Biochemist: The target is a DUF5071 domain-containing protein: MSDLHTLLPRDKHDFERVNDLKNIDQLDLIKLIPELLEWLQDINWPIAIEISKLLLTVPQETIPYIRNVIAGEDDIWKEWCLRYFVMELPTELIQSLQEDIERIAYRPTKGEELEEVNITAQELLK

The starting nanobody, numbered sequentially rather than by an antibody scheme, is: QVQLQESGGGLVQPGGSLRLSCAASGFTGDVLFMYWVRQAPEKGLEWVSLILLSNGETYYKDSVKGRFTVSRDNAKNTLYLQMNSLKPEDAAQYYCATVVLGRLIKQYRGQGTQVTVSS

The predicted pose of the binder on its target:
Amino acid sequence: MSDLHTLLPRDKHDFERVNDLKNIDQLDLIKLIPELLEWLQDINWPIAIEISKLLLTVPQETIPYIRNVIAGEDDIWKEWCLRYFVMELPTELIQSLQEDIERIAYRPTKGEELEEVNITAQELLK
Amino acid sequence: QVQLQESGGGLVQPGGSLRLSCAASGFTGDVLFMYWVRQAPEKGLEWVSLILLSNGETYYKDSVKGRFTVSRDNAKNTLYLQMNSLKPEDAAQYYCATVVLGRLIKQYRGQGTQVTVSS
């Protein structure tokens, strides 16, 4: 049941496991999206850019979890999800997040404003 | 425009040493980290070593730990890889790479420099 958990990166520089994830069945990769998305919390985690590329191979399936991050309280995580993932999406898929992006851009929480997530969201709408 | 230029590759005997350099210029944002990857014939790119610019921490692939040392010269924006106790399995094209936070998060990679370990 949890065999897939053993495929997750062991630490912030575990490039070997991230590379191995490129070769697993796509349905198994989709099951790991919530855990993989956690690696976008810190820009200084070296595997974050490779994780973001991996998530971009399953972009539609990742979007619901992006909404969960946006609904949460970790404003830094929101910023890096926008920059690593949302900004690299095809325009059609960005549109599926339009309301979330508009809310952040124009009605930010205080934390979102302090972390400048609203500025990033405004850039996405241009 | 971002430019990465590697140098210092060459032919060495097993057990020998080389020092690779990577001169970097043209960044329009904050450099997050710099790293070395390598590619042997008919293999994919393999991460070797990196240095975080925020705090200077270094990381190594297990197979090179203790033999390779990554460092940088902040004033010259130059990344180095000191490679000691070289083995035939270290032979590869070595690339300098970087991740830069600007308007977008972008990854850049140089043209590479060849390391050959002669048996």

Structural biologist: Every structure and outcome here is predicted, and none is measured.

Biochemist: What's the predicted binding outcome of changing the binder's Ile105 to Val?

Structural biologist: A reduction. Ile105, in CDR3, rests against the target's Ile43, Arg83 and Tyr84. Valine is a carbon smaller and may fill that space less well, though the variant cannot be placed reliably.

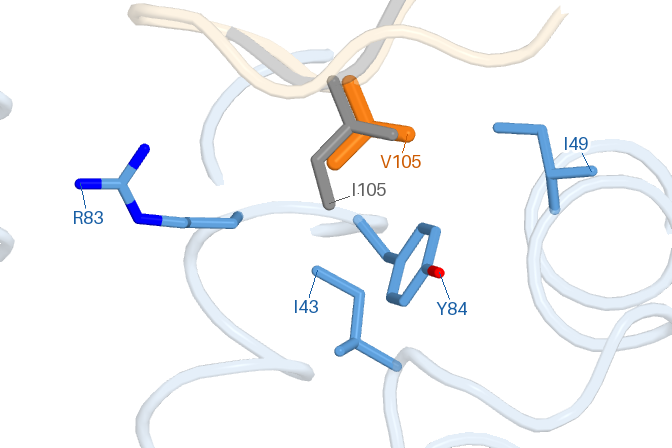
Ile105 to Val, with the old side chain gray, the new one orange, and target residues Ile43, Ile49, Arg83 and Tyr84 blue. In every panel, a dashed line is a polar contact in that particular model; a bond that most other predictions lack is treated as absent in the text.

Biochemist: Does Lys106 to Arg leave binding unchanged?

Structural biologist: No, predicted binding goes up, making this the incumbent, the design we build on. In CDR3, lysine only grazes the target's Glu88, whereas arginine forms a salt bridge, probably helped by its longer reach. Meanwhile, the binder's Ile105 loses contact with target Ile43.

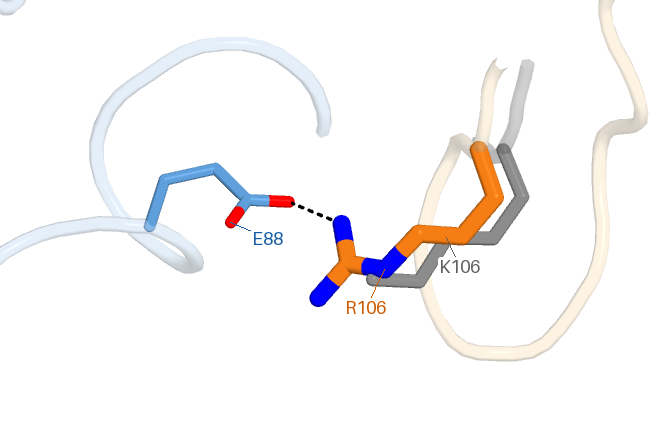
Lys106 to Arg beside target Glu88.

Biochemist: How would you classify Arg103 to Lys with Arg106 to Lys: enhancing, neutral or detrimental?

Structural biologist: Strongly detrimental to predicted affinity. These CDR3 arginines form salt bridges with the target's Glu123 and Glu88, respectively. The lysine variant has no dependable pose, suggesting that positive charge alone is insufficient.

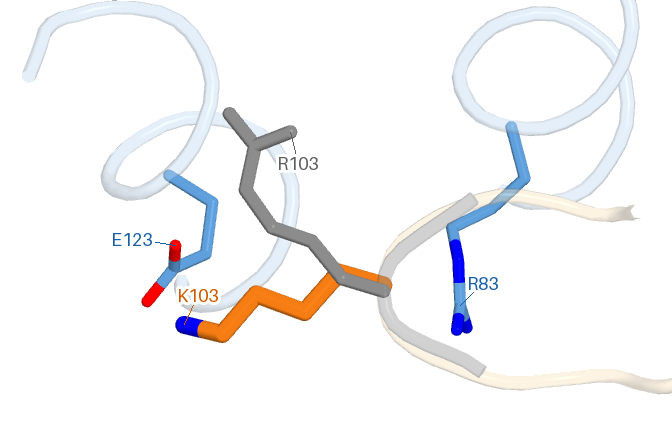
Arg103 to Lys, overlaid on the incumbent's pose, near target Arg83 and Glu123.

Biochemist: Do you think Ser54 to Asn with Gln107 to Trp pushes affinity up or down?

Structural biologist: Far down, in the prediction. Ser54 in CDR2 hydrogen-bonds to target Asn44, and Gln107 in CDR3 to target Glu50 and Lys53. Tryptophan may suit that charged pair poorly, but the variant's placement is uncertain and neither substitution can be singled out.

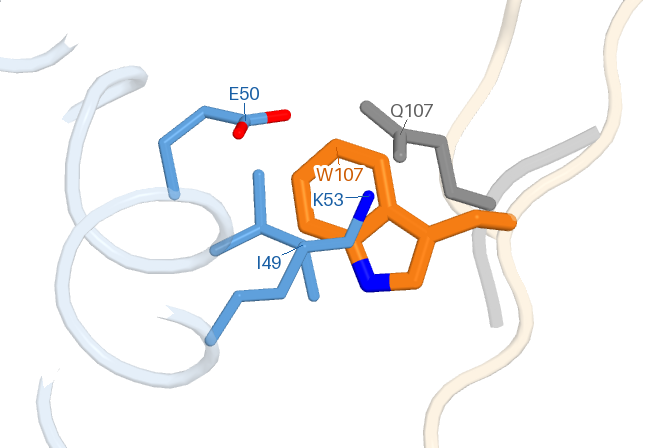
Gln107 to Trp, overlaid on the incumbent's pose, near target Ile49, Glu50 and Lys53.

Biochemist: What's the outcome of Ser54 to Tyr?

Structural biologist: A large reduction in predicted binding. Serine's hydrogen bond to target Asn44 is presumably lost, but without a trustworthy pose the cause stays open.

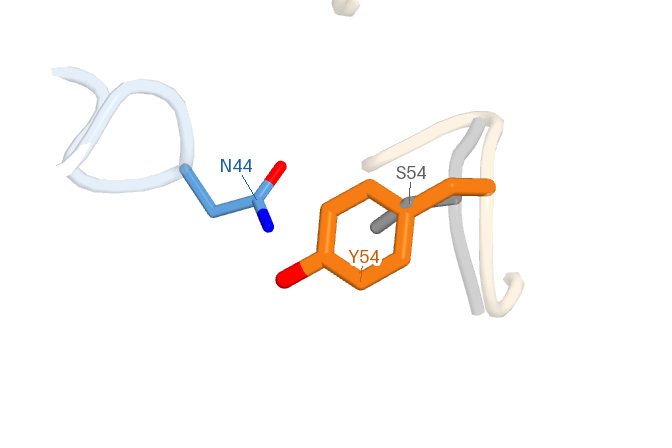
Ser54 to Tyr, overlaid on the incumbent's pose, near target Asn44.

Biochemist: Does Leu101 to Ser leave binding as it is?

Structural biologist: No, modelled binding falls sharply. This CDR3 leucine lies against the target's Trp80 and Arg83. No convincing pose emerges with serine, which is probably too small and polar to cover that helical surface.

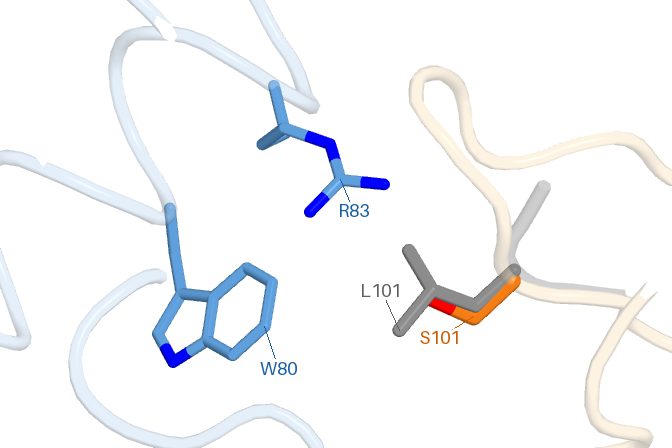
Leu101 to Ser, overlaid on the incumbent's pose, near target Trp80 and Arg83.

Biochemist: Is Leu50 to Glu with Arg103 to Asp enhancing, neutral or detrimental?

Structural biologist: Very detrimental, as computed. Leu50 in CDR2 contacts target Pro46, while Arg103 pairs with target Glu123. One acid could be buried against a nonpolar ring and the other repelled, but the pose is unresolved and their effects are inseparable.

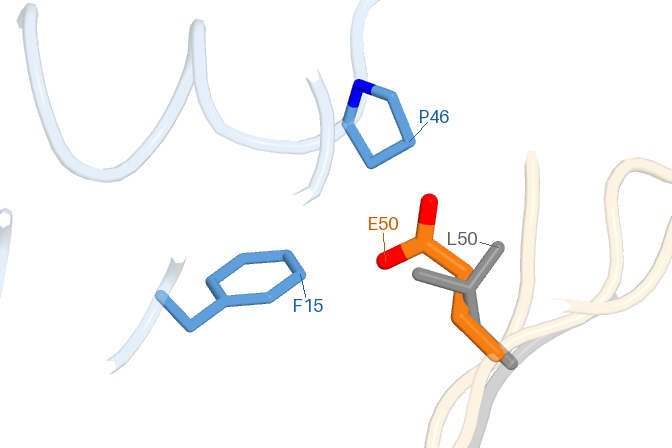
Leu50 to Glu, overlaid on the incumbent's pose, near target Phe15 and Pro46.

Biochemist: Which way does Ser54 to Tyr with Asn55 to Asp push affinity?

Structural biologist: Up, by prediction, and both join the incumbent. Tyrosine leans against target Asn44, replacing serine's hydrogen bond. Since tyrosine alone fares badly, Asp55 makes the difference in this pairing. The contacts don't explain why: neither Asn55 nor Asp55 consistently touches the target.

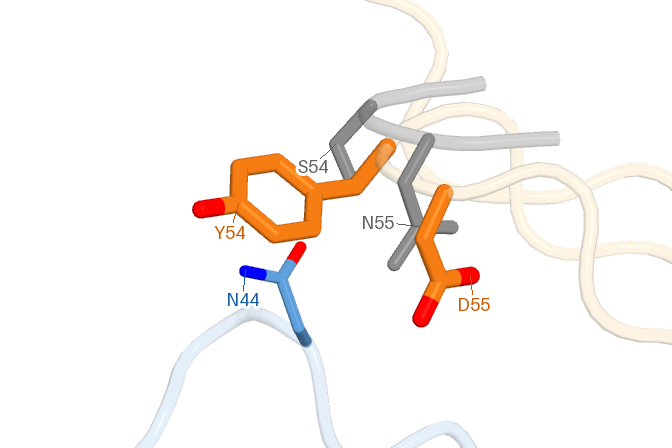
Ser54 to Tyr and Asn55 to Asp, with target Asn44.

Biochemist: What's the binding outcome of Arg103 to Glu with Arg106 to Glu?

Structural biologist: A predicted reduction. The salt bridges to target Glu123 and Glu88 disappear, as expected for acids facing acids. Glu103 just brushes target Arg83, and Glu106 has no lasting partner. The binder's Val99 and Ile105 gain contacts with target Ile49 and Ile43, apparently without compensating.

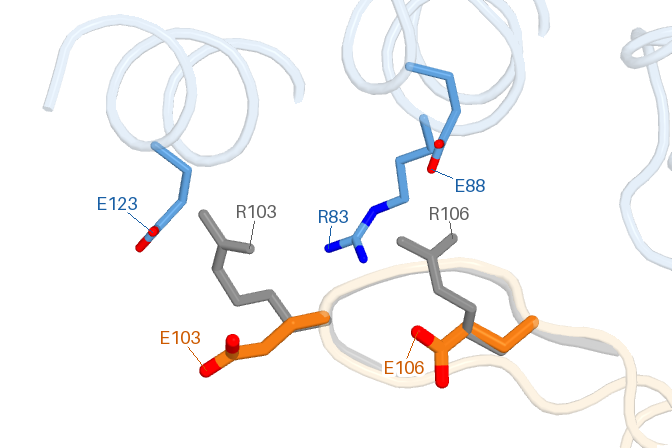
Arg103 to Glu and Arg106 to Glu, with target Arg83, Glu88 and Glu123.

Biochemist: Is binding unchanged by Leu52 to Asn?

Structural biologist: No, it is predicted to drop steeply. Leu52 in CDR2 sits against Pro46 in a target loop, whereas asparagine merely skims target Asn44. Losing nonpolar cover over the proline is the likely cost.

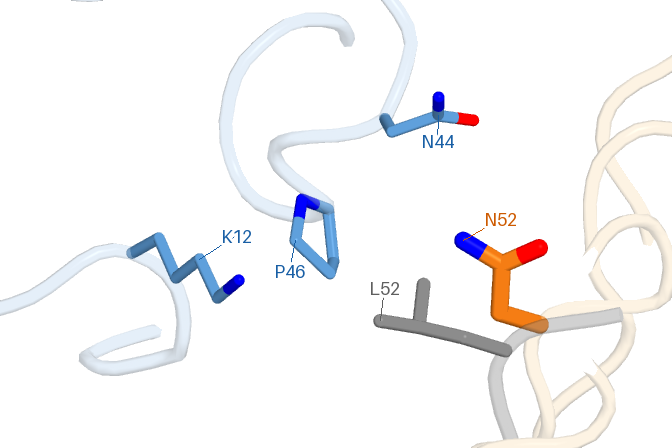
Leu52 to Asn, with target Lys12, Asn44 and Pro46.

Biochemist: How would you classify Phe33 to Trp, in CDR1?

Structural biologist: Detrimental to modelled affinity. Both rings meet target Pro46, and the binder's Val99 gains contact with target Ile49, so the contacts offer no clear explanation.

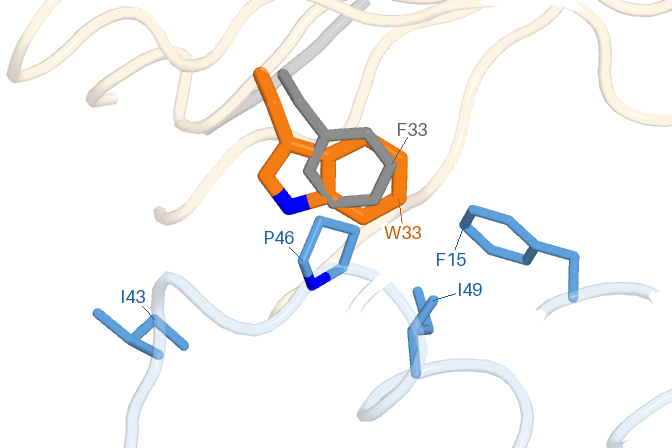
Phe33 to Trp, with target Phe15, Ile43, Pro46 and Ile49.

Biochemist: In your view, does Leu52 to Ile with Gly102 to Val move affinity up or down?

Structural biologist: A long way down, computationally. Ile52 keeps the contact with target Pro46 and adds Asn44. In CDR3, Gly102's backbone hydrogen bond to target Arg83 gives way to a glancing contact, although the binder's Arg103 gains hydrogen bonds involving backbone atoms with target Arg83 and Glu123. Valine may distort the loop, but neither substitution is tested alone.

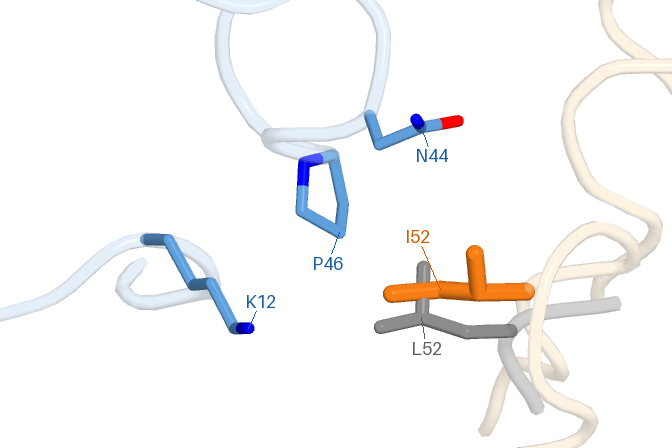
Leu52 to Ile, with target Lys12, Asn44 and Pro46.

Biochemist: What comes of Leu50 to Thr?

Structural biologist: A large reduction in expected binding. In the incumbent, leucine nestles against the target's Phe15 and Pro46; threonine meets His13 instead. It seems too short and polar for that patch, even with the binder's Val99 now touching target Ile49.

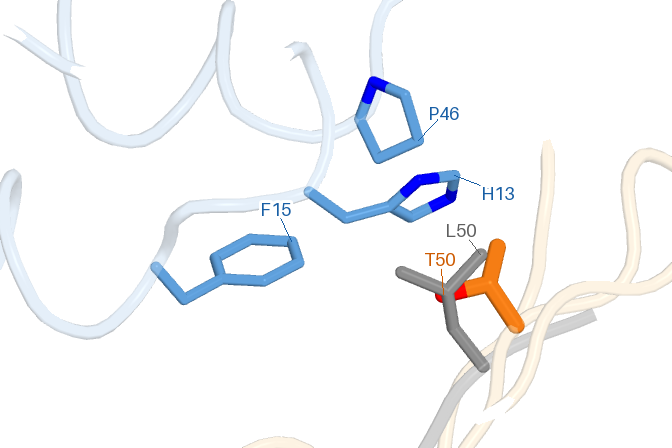
Leu50 to Thr, with target His13, Phe15 and Pro46.

Biochemist: Does Asp30 to Arg leave binding unchanged?

Structural biologist: No, predicted binding rises, giving a new incumbent. Asp30 in CDR1 has no stable target contact, and arginine only just reaches target Asn44. The charge reversal might suit this acidic target, but so faint a contact explains little.

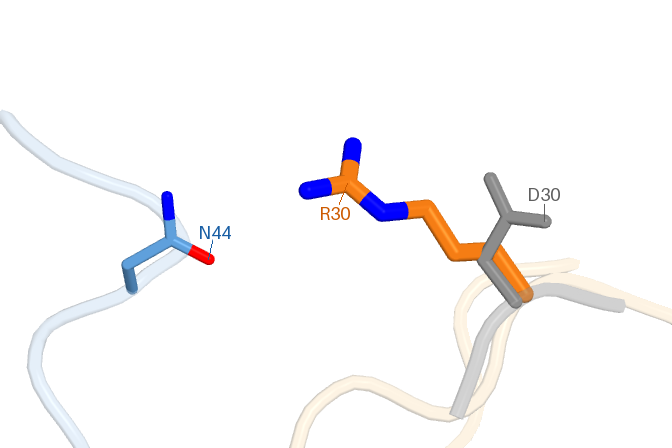
Asp30 to Arg near target Asn44.

Biochemist: Would you call Gln107 to Asp enhancing, neutral or detrimental?

Structural biologist: Severely detrimental in the prediction. Glutamine hydrogen-bonds to both Glu50 and Lys53 on a target helix. Aspartate forms a salt bridge with Lys53 but brings negative charge close to Glu50, and that repulsion probably outweighs the gain.

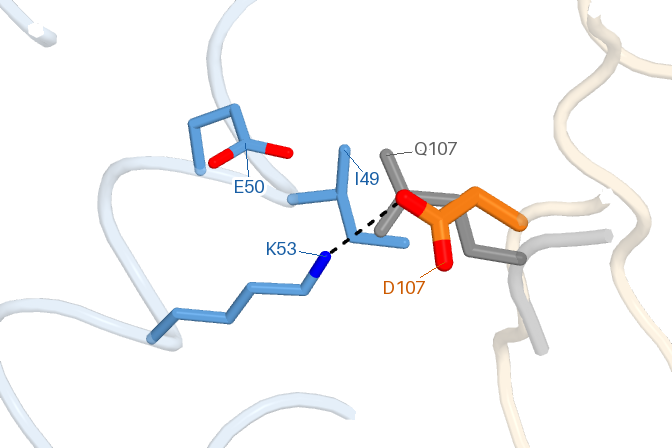
Gln107 to Asp, with target Ile49, Glu50 and Lys53.

Biochemist: Which design ranks best overall?

Structural biologist: The one combining Asp30 to Arg, Ser54 to Tyr, Asn55 to Asp and Lys106 to Arg. It has a confidently modelled interface and is predicted to bind far better than the start: QVQLQESGGGLVQPGGSLRLSCAASGFTGRVLFMYWVRQAPEKGLEWVSLILLYDGETYYKDSVKGRFTVSRDNAKNTLYLQMNSLKPEDAAQYYCATVVLGRLIRQYRGQGTQVTVSS

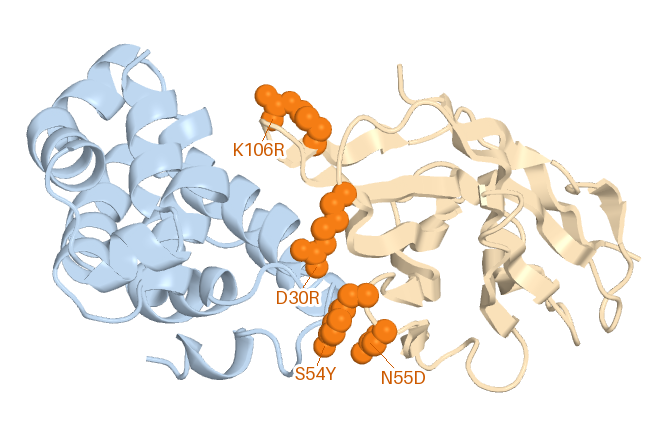
The final complex, with the target pale blue, the binder pale orange and side chains that differ from the start as orange spheres.

Biochemist: So what does this target want from a binder?

Structural biologist: The predictions favor nonpolar cover for its loops: binder Phe33, Leu50 and Leu52 around target Pro46, binder Trp47 and Leu50 on target Phe15, and binder Leu32 on target Ile43. The binder's Tyr59 adds a hydrogen bond to target Lys12. Binder Arg30 helps, as does Tyr54 when accompanied by Asp55, for less clear reasons.

Along the target's helices, they favor hydrophobic Leu101, Leu104 and Ile105 from CDR3 against target Trp80, Met87 and Tyr84, with the backbone of binder Gly102 bonding to target Arg83. The binder's Arg106 suits target Glu88, and its neutral Gln107 serves both target Glu50 and Lys53. Binder Arg103 seems worth keeping, though it is never changed alone and its salt bridge is absent from the final interface.

In the binder, the predictions argue against polar replacements for leucines 50, 52 and 101, a smaller side chain at 105, a larger ring at 33, and acids facing the target's glutamates.